Client: The target is a TetR family transcriptional regulator from Myxococcota, possibly a single domain: MYEHFGGKEGLYAVVVDREMDYVVRRIAEAIGSGTPRERVEHASLAFLTYVRDHPDGFAVLSQDSPVTSTHGRMSSLLNDLAERVGHVFVEALREAGYDTKAAPIYAHALVGMVTFVGKWWTDARSPRIEEVAKHMSALAWMGLRHLPKQPKLGSGRA

The starting binder is a nanobody: QVQLAETGGGLVQPGGARTLSCAASESVRNIYFMGWYRQAPGKPRELVAEIGRYGSAIYGDSLKGRFTISRDNAANTVNLQMNNLAPEDTALYYCNAKTIRDLGVLNYWGQGTQVTVSS

Predicted complex (target, then binder):
């Protein structure tokens, strides 16, 4: 087995690629319809469902690997997902009159938040992932609804 | 807009082999899922094979072992190698591409290429 796949590292790379394609497919199906808020909720739930139902796959996908072609594979997956979820934020920002160039910031923040909560949940196993997804989606959506149109740093109010 | 063009169809003898190719107007490595579906007269369209962006493949239940899907980044095609063809494989074969957009998955279809396995 190992010699056929280039040893232990080759076998891990095959499994990692399979898990990445699986996750992308689940997210793509989950964001297929609905309002922007519904699509964020469905994507969050789909990712957490993956974590619950494929814990070994998630562990392998999350593991740091010295394999050259798989270095940062989780990071590559998360960037890929953030790019696709970013289109939901482009629409929401445009409707609200915001600069749509901020959409990647919010998409990466959501993907990072869901991923980190997912890792925590693998140990906690509570509450149910549906409840977790609802709270995370609500947090993200309430944050979006209260953004200033032109966020500023250090405006002199300190 | 992804445009897809199939080639490689035609008449083939039972037990024969054939390779179908699908060229895309965008780089195939940037398309999340590409694959092949087929439809015989009077039957619903069915999945033959699909390959993901990261290289994993899924096959229709009755097709394992005879058909192989692959991505050729240099030629910018997705290819279906079909071996040991039988009359029940006679169908119109469609290339499909799935992209992820702000409203979810968008499907693009080629016009199809006919594969006919003679009796």
């Amino acid at each position: 087995m190992y010699e056929h796949f280039g040893g232990k590292e080759g076998l891990y790379a095959v499994v990692v690629d399979r898990e990445m394609d699986y996750v992308v497919r689940r997210i793509a199906e989950a964001i297929g319809s609905g309002t922007p808020r519904e699509r964020v909720e469905h994507a969050s739930l789909a990712f957490l469902t993956y974590v619950r139902d494929h814990p070994d796959g998630f562990a392998v996908l999350s593991q740091d690997s010295p394999v050259t072609s798989t270095h940062g594979r989780m990071s590559s997956l998360l960037n890929d997902l953030a790019e696709r979820v970013g289109h939901v934020f482009v629409e929401a920002l445009r409707e609200a009159g915001y600069d749509t160039k901020a959409a990647p910031i919010y998409a990466h923040a959501l993907v990072g938040m869901v991923t980190f909560v997912g890792k925590w949940w693998t140990d906690a196993r509570s509450p149910r992932i549906e409840e977790v997804a609802k709270h995370m989606s609500a947090l993200a959506w309430m944050g979006l609804r209260h953004l200033p149109k032109q966020p500023k740093l250090g405006s002199g109010r300190a | 807009q992804v445009q897809l063009a199939e080639t490689g169809g035609g008449l083939v003898q039972p037990g024969g082999a054939r390779t179908l190719s699908c060229a895309a107007s965008e780089s195939v490595r940037n398309i999340y899922f590409m694959g092949w579906y087929r439809q015989a007269p009077g039957k619903p369209r069915e999945l033959v094979a699909e390959i993901g962006r990261y290289g994993s493949a899924i096959y229709g239940d009755s097709l394992k072992g005879r058909f192989t899907i692959s991505r050729d980044n240099a030629a910018n095609t997705v290819n279906l190698q079909m071996n040991n063809l039988a009359p029940e494989d006679t169908a119109l074969y469609y290339c499909n591409a799935k992209t992820i957009r702000d409203l979810g998955v968008l499907n693009y279809w080629g016009q199809g290429t006919q594969v006919t396995v003679s009796s």

Where does it sit?

Consultant: On a mostly helical surface. The binder's CDR1 and CDR2 loops meet target Asp21, Val24, Arg25 and Asp80, while CDR3 reaches toward target Ala28, Arg39 and Arg84. Numbering is sequential along each chain, not an antibody scheme. Every structure and binding change here is computed, not measured.

Client: The first trial mutates the binder with Tyr32→Phe and Gly104→Arg. Tyr32 lies against target Val24 and hydrogen-bonds to Asp80 and Arg84; Gly104 makes a backbone hydrogen bond with target Ile31. Would these make the binder better?

Consultant: Probably, yes, and both enter the working design. Phe32 loses the hydrogen bonds but still rests on target Val24 and Arg84. Arg104 trades the Ile31 bond for contact with target Arg39, despite their like charges, and binder Leu103 also engages Arg39. Added packing may explain the gain, though neither mutation can be credited alone.

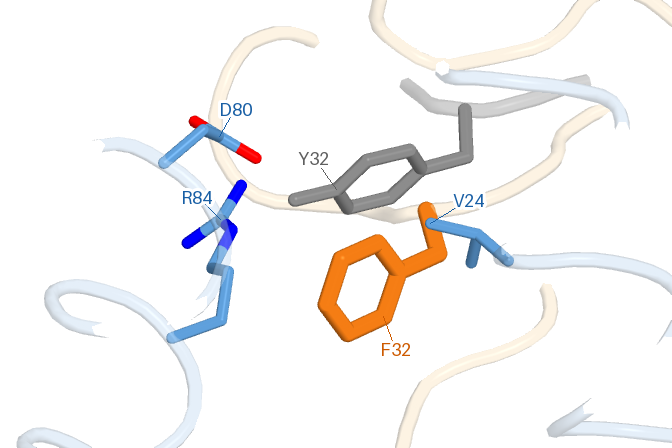
Tyr32→Phe beside target Val24, Asp80 and Arg84, with the old side chain gray, the new one orange and target residues blue. Throughout, dashed lines are the polar contacts of just the one model drawn; only those that persist from model to model count as bonds in the text.

Client: Phe32 now covers target Val24 and Arg84, while binder Ile100 grazes target Ala28, Ile31 and Val88. Do Phe32→Leu and Ile100→Val disrupt association?

Consultant: Yes, association is predicted to weaken, so neither stays. Leu32 keeps the same partners, and Val100 no longer reaches Ala28. Both side chains are smaller and may fill the interface less well.

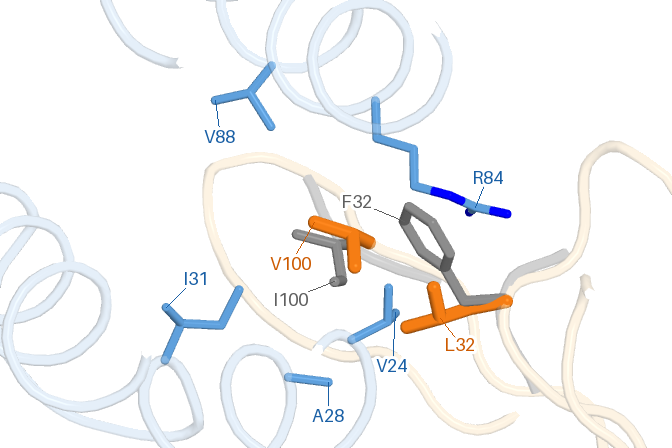
Phe32→Leu and Ile100→Val with target Val24, Ala28, Ile31, Arg84 and Val88.

Client: Binder Phe33 sits against target Val24 and Arg25. Characterise the outcome of Phe33→Met.

Consultant: Greatly impaired predicted binding, with no reliable placement on the target. A flat ring can lie across valine and the arginine's long side chain, and flexible methionine probably cannot reproduce that fit.

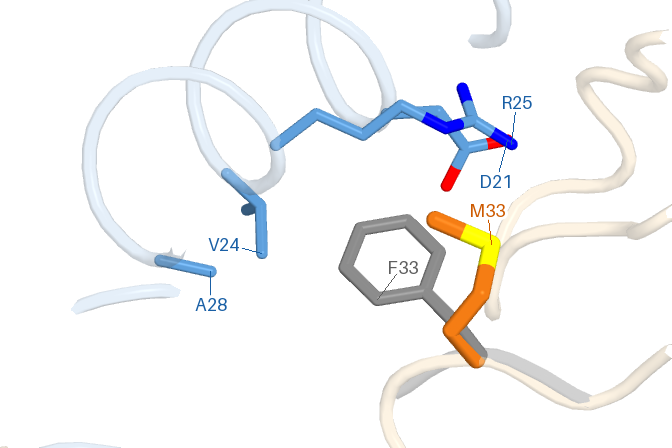
Phe33→Met laid onto the earlier pose, near target Asp21, Val24, Arg25 and Ala28.

Client: Binder Arg53 bonds to target Asp21 through the backbone and forms a salt bridge with Asp80, close to positive Arg84. Binder Asp102 lies near target Glu95. Would Arg53→Lys with Asp102→Ala compromise the hold?

Consultant: Unlikely; the hold would probably tighten greatly, and both join the working design. Lys53 keeps both bonds without the close approach to Arg84. Ala102 nestles against target His87 and Val88, with a backbone hydrogen bond to Arg39. Binder Phe32 gains contact with Asp80, and Leu103 with Arg84. Relief of two like-charge repulsions is a plausible reason, but their shares are unknown.

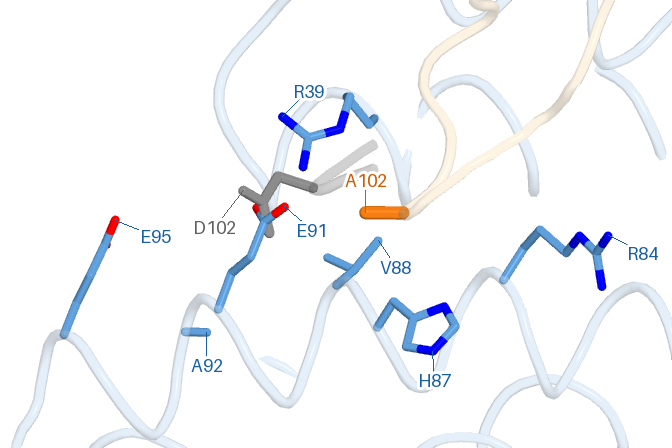
Asp102→Ala among target Arg39, His87, Val88, Glu91 and Glu95.

Client: Phe32 touches target Val24, Asp80 and Arg84, and binder Glu50 pairs with target Arg25. Does a variant with Phe32→Tyr and Glu50→Tyr lose or gain affinity against the working design?

Consultant: It is predicted to lose a great deal, and has no convincing binding position. The starting design accommodates Tyr32, so suspicion falls on replacing the Glu50 salt bridge with a bulky neutral ring, though the pairing leaves that unproven.

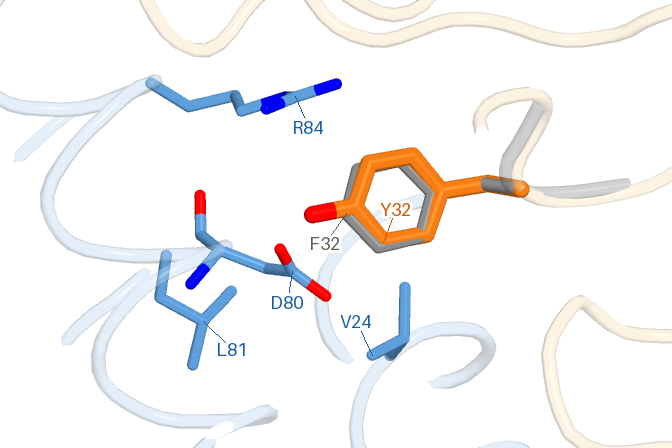
Phe32→Tyr laid onto the earlier pose, by target Val24, Asp80, Leu81 and Arg84.

Client: Binder Gly55 and Ser56 both make backbone hydrogen bonds to target Asp21. Ser56 adds a side-chain bond and touches target Arg18. What happens with Gly55→Arg and Ser56→Asn?

Consultant: Binding likely goes far down, and the complex becomes uncertain. These small residues help the loop wrap around Asp21, and larger ones may distort that arrangement.

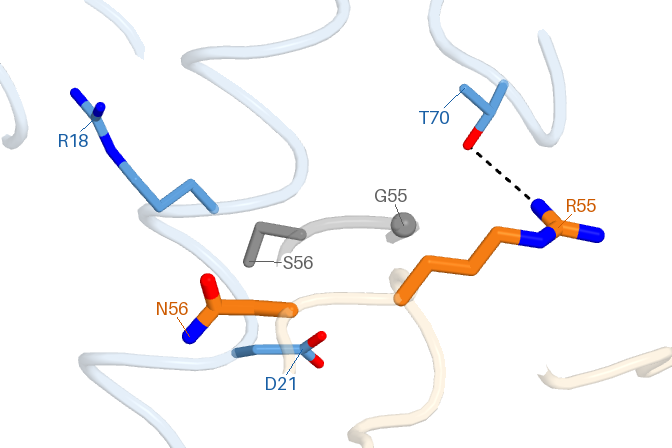
Gly55→Arg and Ser56→Asn near target Arg18, Asp21 and Thr70.

Client: Binder Gly52 only brushes target Asp21 and Arg25, while Phe32 rests on Val24, Asp80 and Arg84. Would Phe32→Met with Gly52→Met make the binder better?

Consultant: Probably not; it looks far worse, with no settled pose. Methionine may lack room at 52, or substitute poorly for the ring at 32, or both.

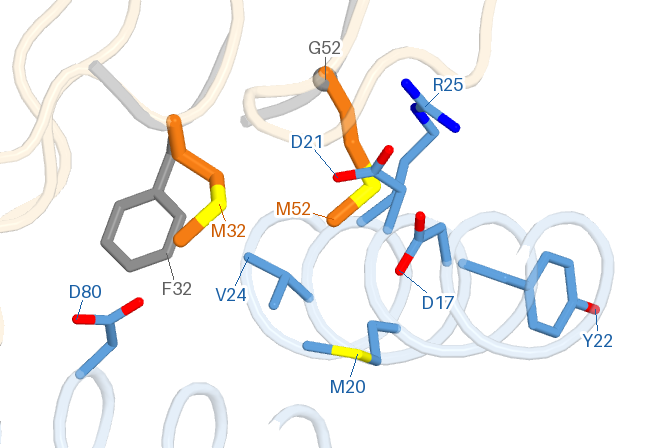
Phe32→Met and Gly52→Met laid onto the earlier pose, near target Asp21, Val24, Arg25 and Asp80.

Client: Binder Tyr54 lies against target Asp17, Met20, Asp21 and Leu77, hydrogen-bonding to Asp80 and, through the backbone, Asp21. Ala102 contacts target Arg39, His87 and Val88. Do Tyr54→His and Ala102→Ser disrupt association?

Consultant: Yes, severely in the prediction, which cannot place the binder dependably. Histidine is shorter than tyrosine and may miss Asp80, while serine puts a polar group beside nonpolar Val88. Either could be responsible.

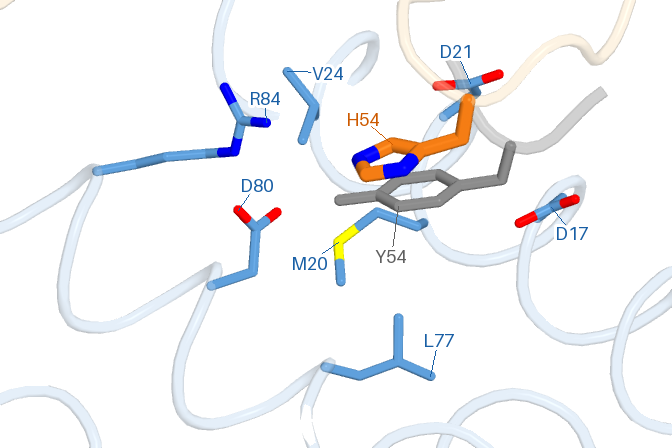
Tyr54→His among target Asp17, Met20, Asp21, Leu77 and Asp80.

Client: Asn107 in the binder's CDR3 has no consistent contact with the target. Characterise the outcome of Asn107→Gln.

Consultant: Greatly impaired predicted binding. Gln107 has no consistent contact either, so the interface contacts do not explain it. An effect on the loop's shape is possible.

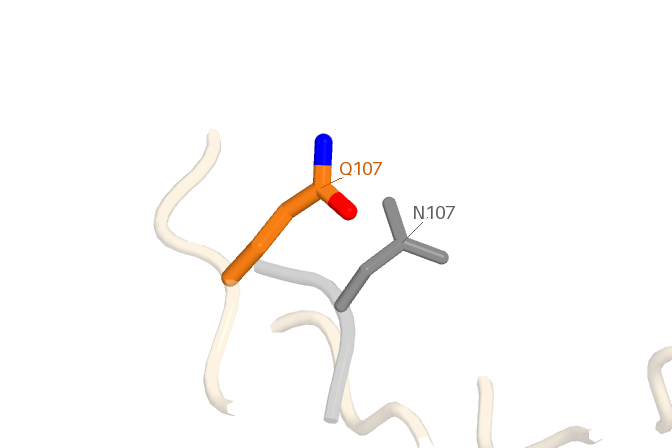
Asn107→Gln, with no target residue close enough to draw.

Client: Ser56 touches target Arg18 and bonds to Asp21, and binder Ile58 leans on target Arg25. Would Ser56→Glu with Ile58→Leu compromise the hold?

Consultant: Yes, likely by a wide margin, and no credible pose emerges. Glutamate replaces a small hydrogen-bond donor with a negative charge beside Asp21, which should be unfavorable. Leucine's different branching may contribute too.

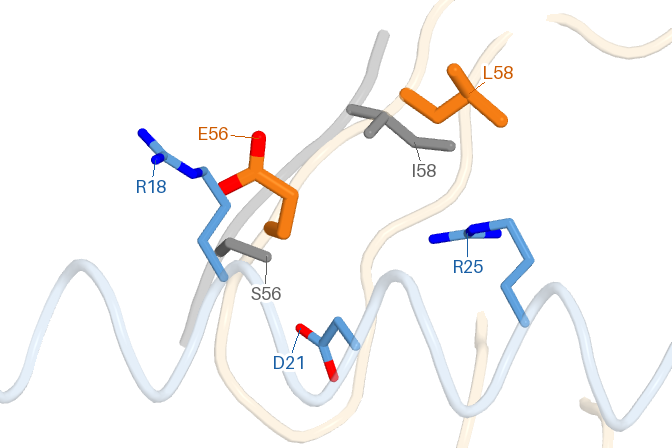
Ser56→Glu and Ile58→Leu by target Arg18, Asp21 and Arg25.

Client: Gly55 contacts target Asp21 through its backbone. Does Gly55→Leu, on its own, lose or gain affinity?

Consultant: It loses heavily in predicted affinity, and its placement is unresolved. So changing this glycine is enough to do the damage. The turn probably needs a backbone shape that glycine adopts easily, which would fit the Arg55 variant as well.

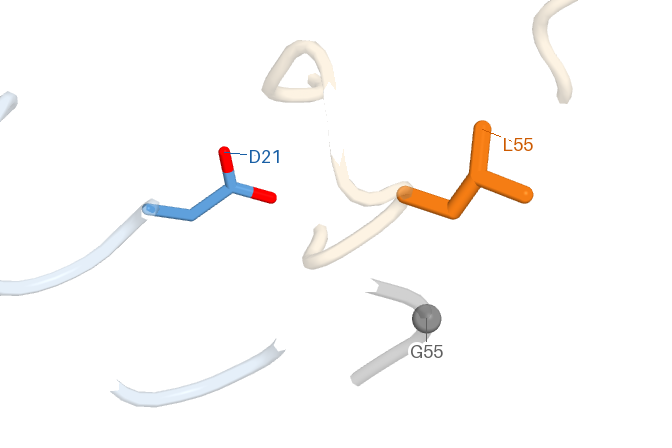
Gly55→Leu next to target Asp21.

Client: Binder Arg101 makes only glancing contact with target Arg84. What happens to binding with Arg101→Pro?

Consultant: It likely goes up, and Pro101 enters the working design. The proline has no lasting target contact, so the benefit appears indirect. It may stiffen CDR3 in a useful shape, or help by removing a positive charge near Arg84.

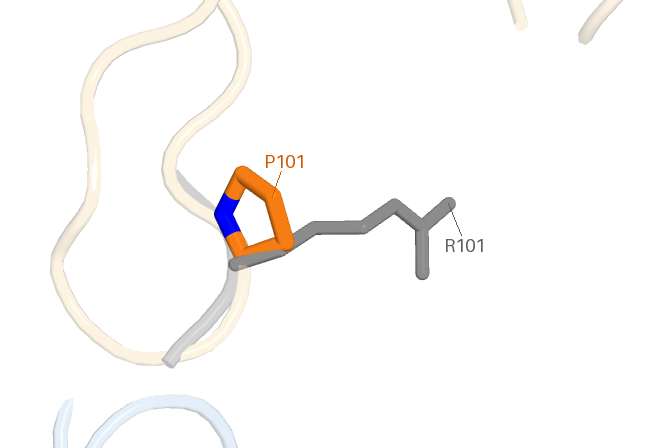
Arg101→Pro, with no target residue near enough to appear.

Client: Glu50 forms its salt bridge with target Arg25. Would Glu50→Asp make the binder better?

Consultant: Probably not; it looks about unchanged, and the working design keeps Glu50. Asp50 preserves the bridge, and binder Asn30 gains a hydrogen bond to target Arg84. The negative charge seems to matter more than its exact reach.

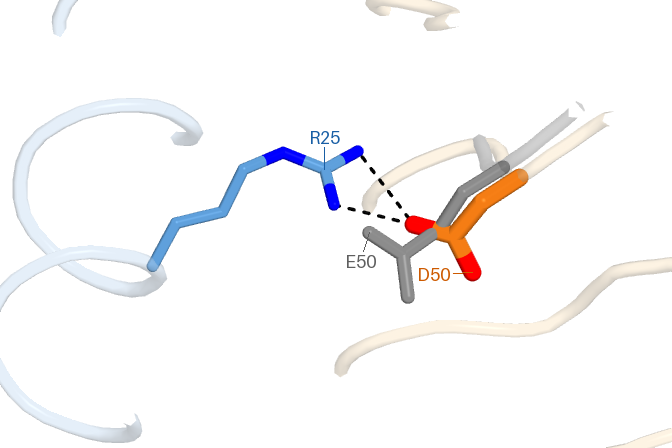
Glu50→Asp facing target Arg25.

Client: Tyr54 lies along target Asp17, Met20 and Leu77 and bonds to Asp80. Both it and Gly55 make backbone bonds to Asp21. Do Tyr54→Phe and Gly55→Pro disrupt association?

Consultant: Yes, association is expected to suffer badly, with no trustworthy pose. Phenylalanine lacks the hydroxyl for Asp80, and proline lacks the backbone NH to offer Asp21. Since changing Gly55 alone is already so costly, this says little about the hydroxyl's worth.

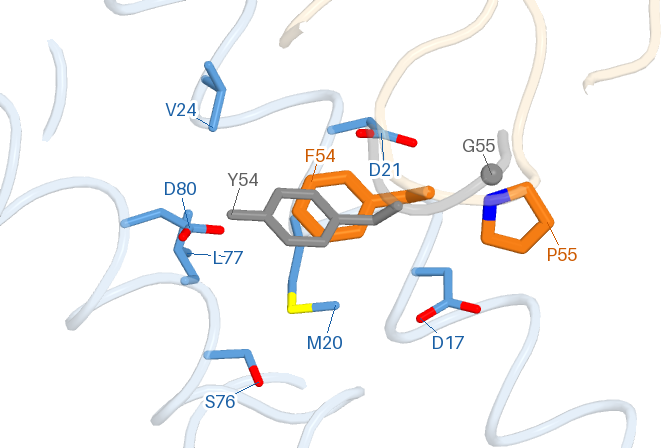
Tyr54→Phe and Gly55→Pro laid onto the earlier pose, near target Asp17, Met20, Asp21, Leu77 and Asp80.

Client: Ser56 contacts target Arg18 and Asp21, and Ile58 contacts Arg25. Characterise the outcome of Ser56→Gln with Ile58→Tyr.

Consultant: Impaired predicted binding, in a different pose. Gln56 merely skims target Arg18 and loses the Asp21 bonds, while Tyr58 settles on target His4 and Phe5. The larger side chains may not fit the original arrangement, and the new contacts apparently fail to compensate.

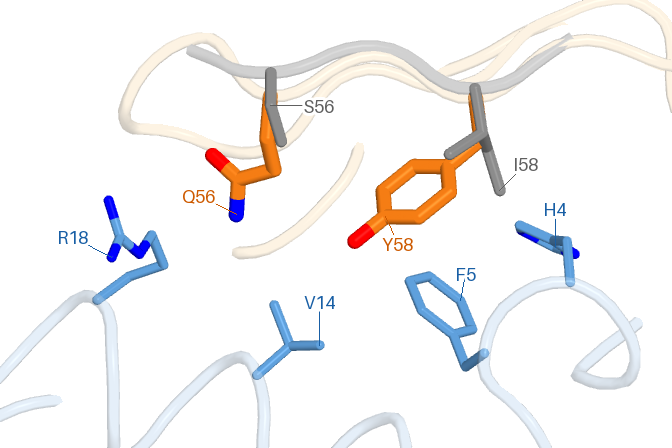
Ser56→Gln and Ile58→Tyr with the old binder laid onto the new pose, near target His4, Phe5, Val14 and Arg18.

Client: Phe33 rests on target Val24 and Arg25. Binder Arg104 lies against target Arg39 and by now forms a salt bridge with Glu91. Would Phe33→Tyr with Arg104→Ile compromise the hold?

Consultant: Yes, likely drastically, leaving the pose in doubt. Isoleucine cannot pair with Glu91, and the added hydroxyl at 33 may crowd a close fit. The two effects cannot be separated.

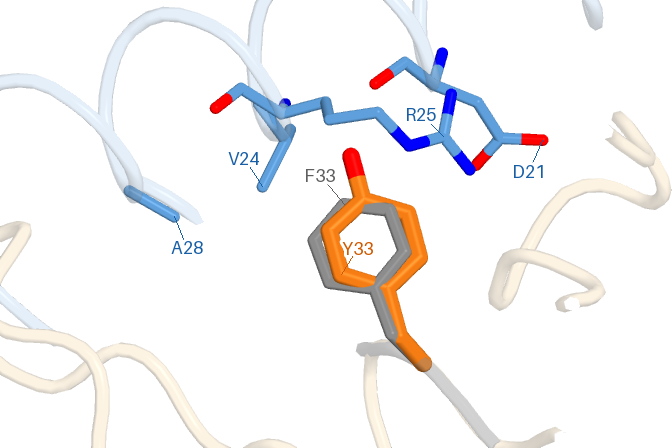
Phe33→Tyr laid onto the earlier pose, beside target Asp21, Val24, Arg25 and Ala28.

Client: Ala102 sits against target His87 and Val88, with a backbone bond to Arg39. Does Ala102→Pro lose or gain affinity?

Consultant: It is predicted to lose sharply, with no well-defined complex. Proline's ring may bend the backbone away from Arg39 or crowd the neighbouring helix, even though proline helps one position earlier.

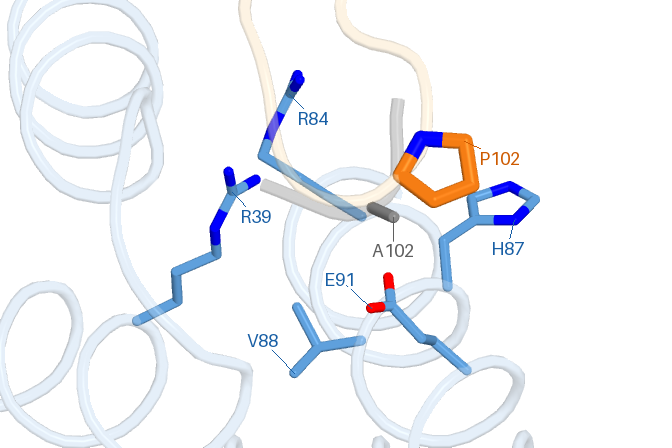
Ala102→Pro among target Arg39, Arg84, His87, Val88 and Glu91.

Client: Which design is best overall?

Consultant: The one carrying Tyr32→Phe, Arg53→Lys, Arg101→Pro, Asp102→Ala and Gly104→Arg. It is predicted to bind far better than the start, with a confidently modelled interface.

Its sequence is: QVQLAETGGGLVQPGGARTLSCAASESVRNIFFMGWYRQAPGKPRELVAEIGKYGSAIYGDSLKGRFTISRDNAANTVNLQMNNLAPEDTALYYCNAKTIPALRVLNYWGQGTQVTVSS

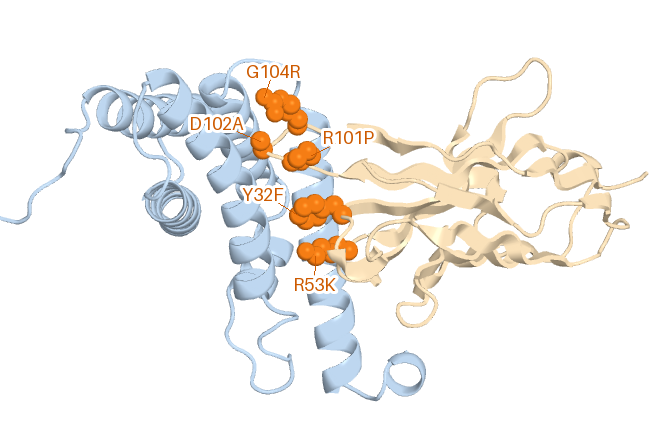
The whole final complex, with the target pale blue, the binder pale orange and side chains that differ from the start as orange spheres.

Client: What does this target want from a binder?

Consultant: The predictions favor a compact CDR2 turn around target Asp21, built from Tyr54, Gly55 and Ser56, with Lys53 and Tyr54 also engaging target Asp80. They favor phenylalanine at binder 32 and 33 over target Val24, and either acid at 50 for target Arg25, with Ile58 alongside.

In CDR3, they favor proline at 101, small nonpolar Ala102 against target His87 and Val88, and Arg104 reaching target Glu91. Binder Leu103 supplies hydrophobic contact with target Val40, Val85 and Val88, and Val105 with Ala28 and Ile31, though neither is varied here.

The clearest things to avoid, from single mutations, are methionine at 33, leucine in place of Gly55, proline at 102 and glutamine at 107. With less certainty, because the mutations come in pairs, the predictions also disfavor bulk at 52 or 56, an acid at 102, and losing the charge at 50 or 104.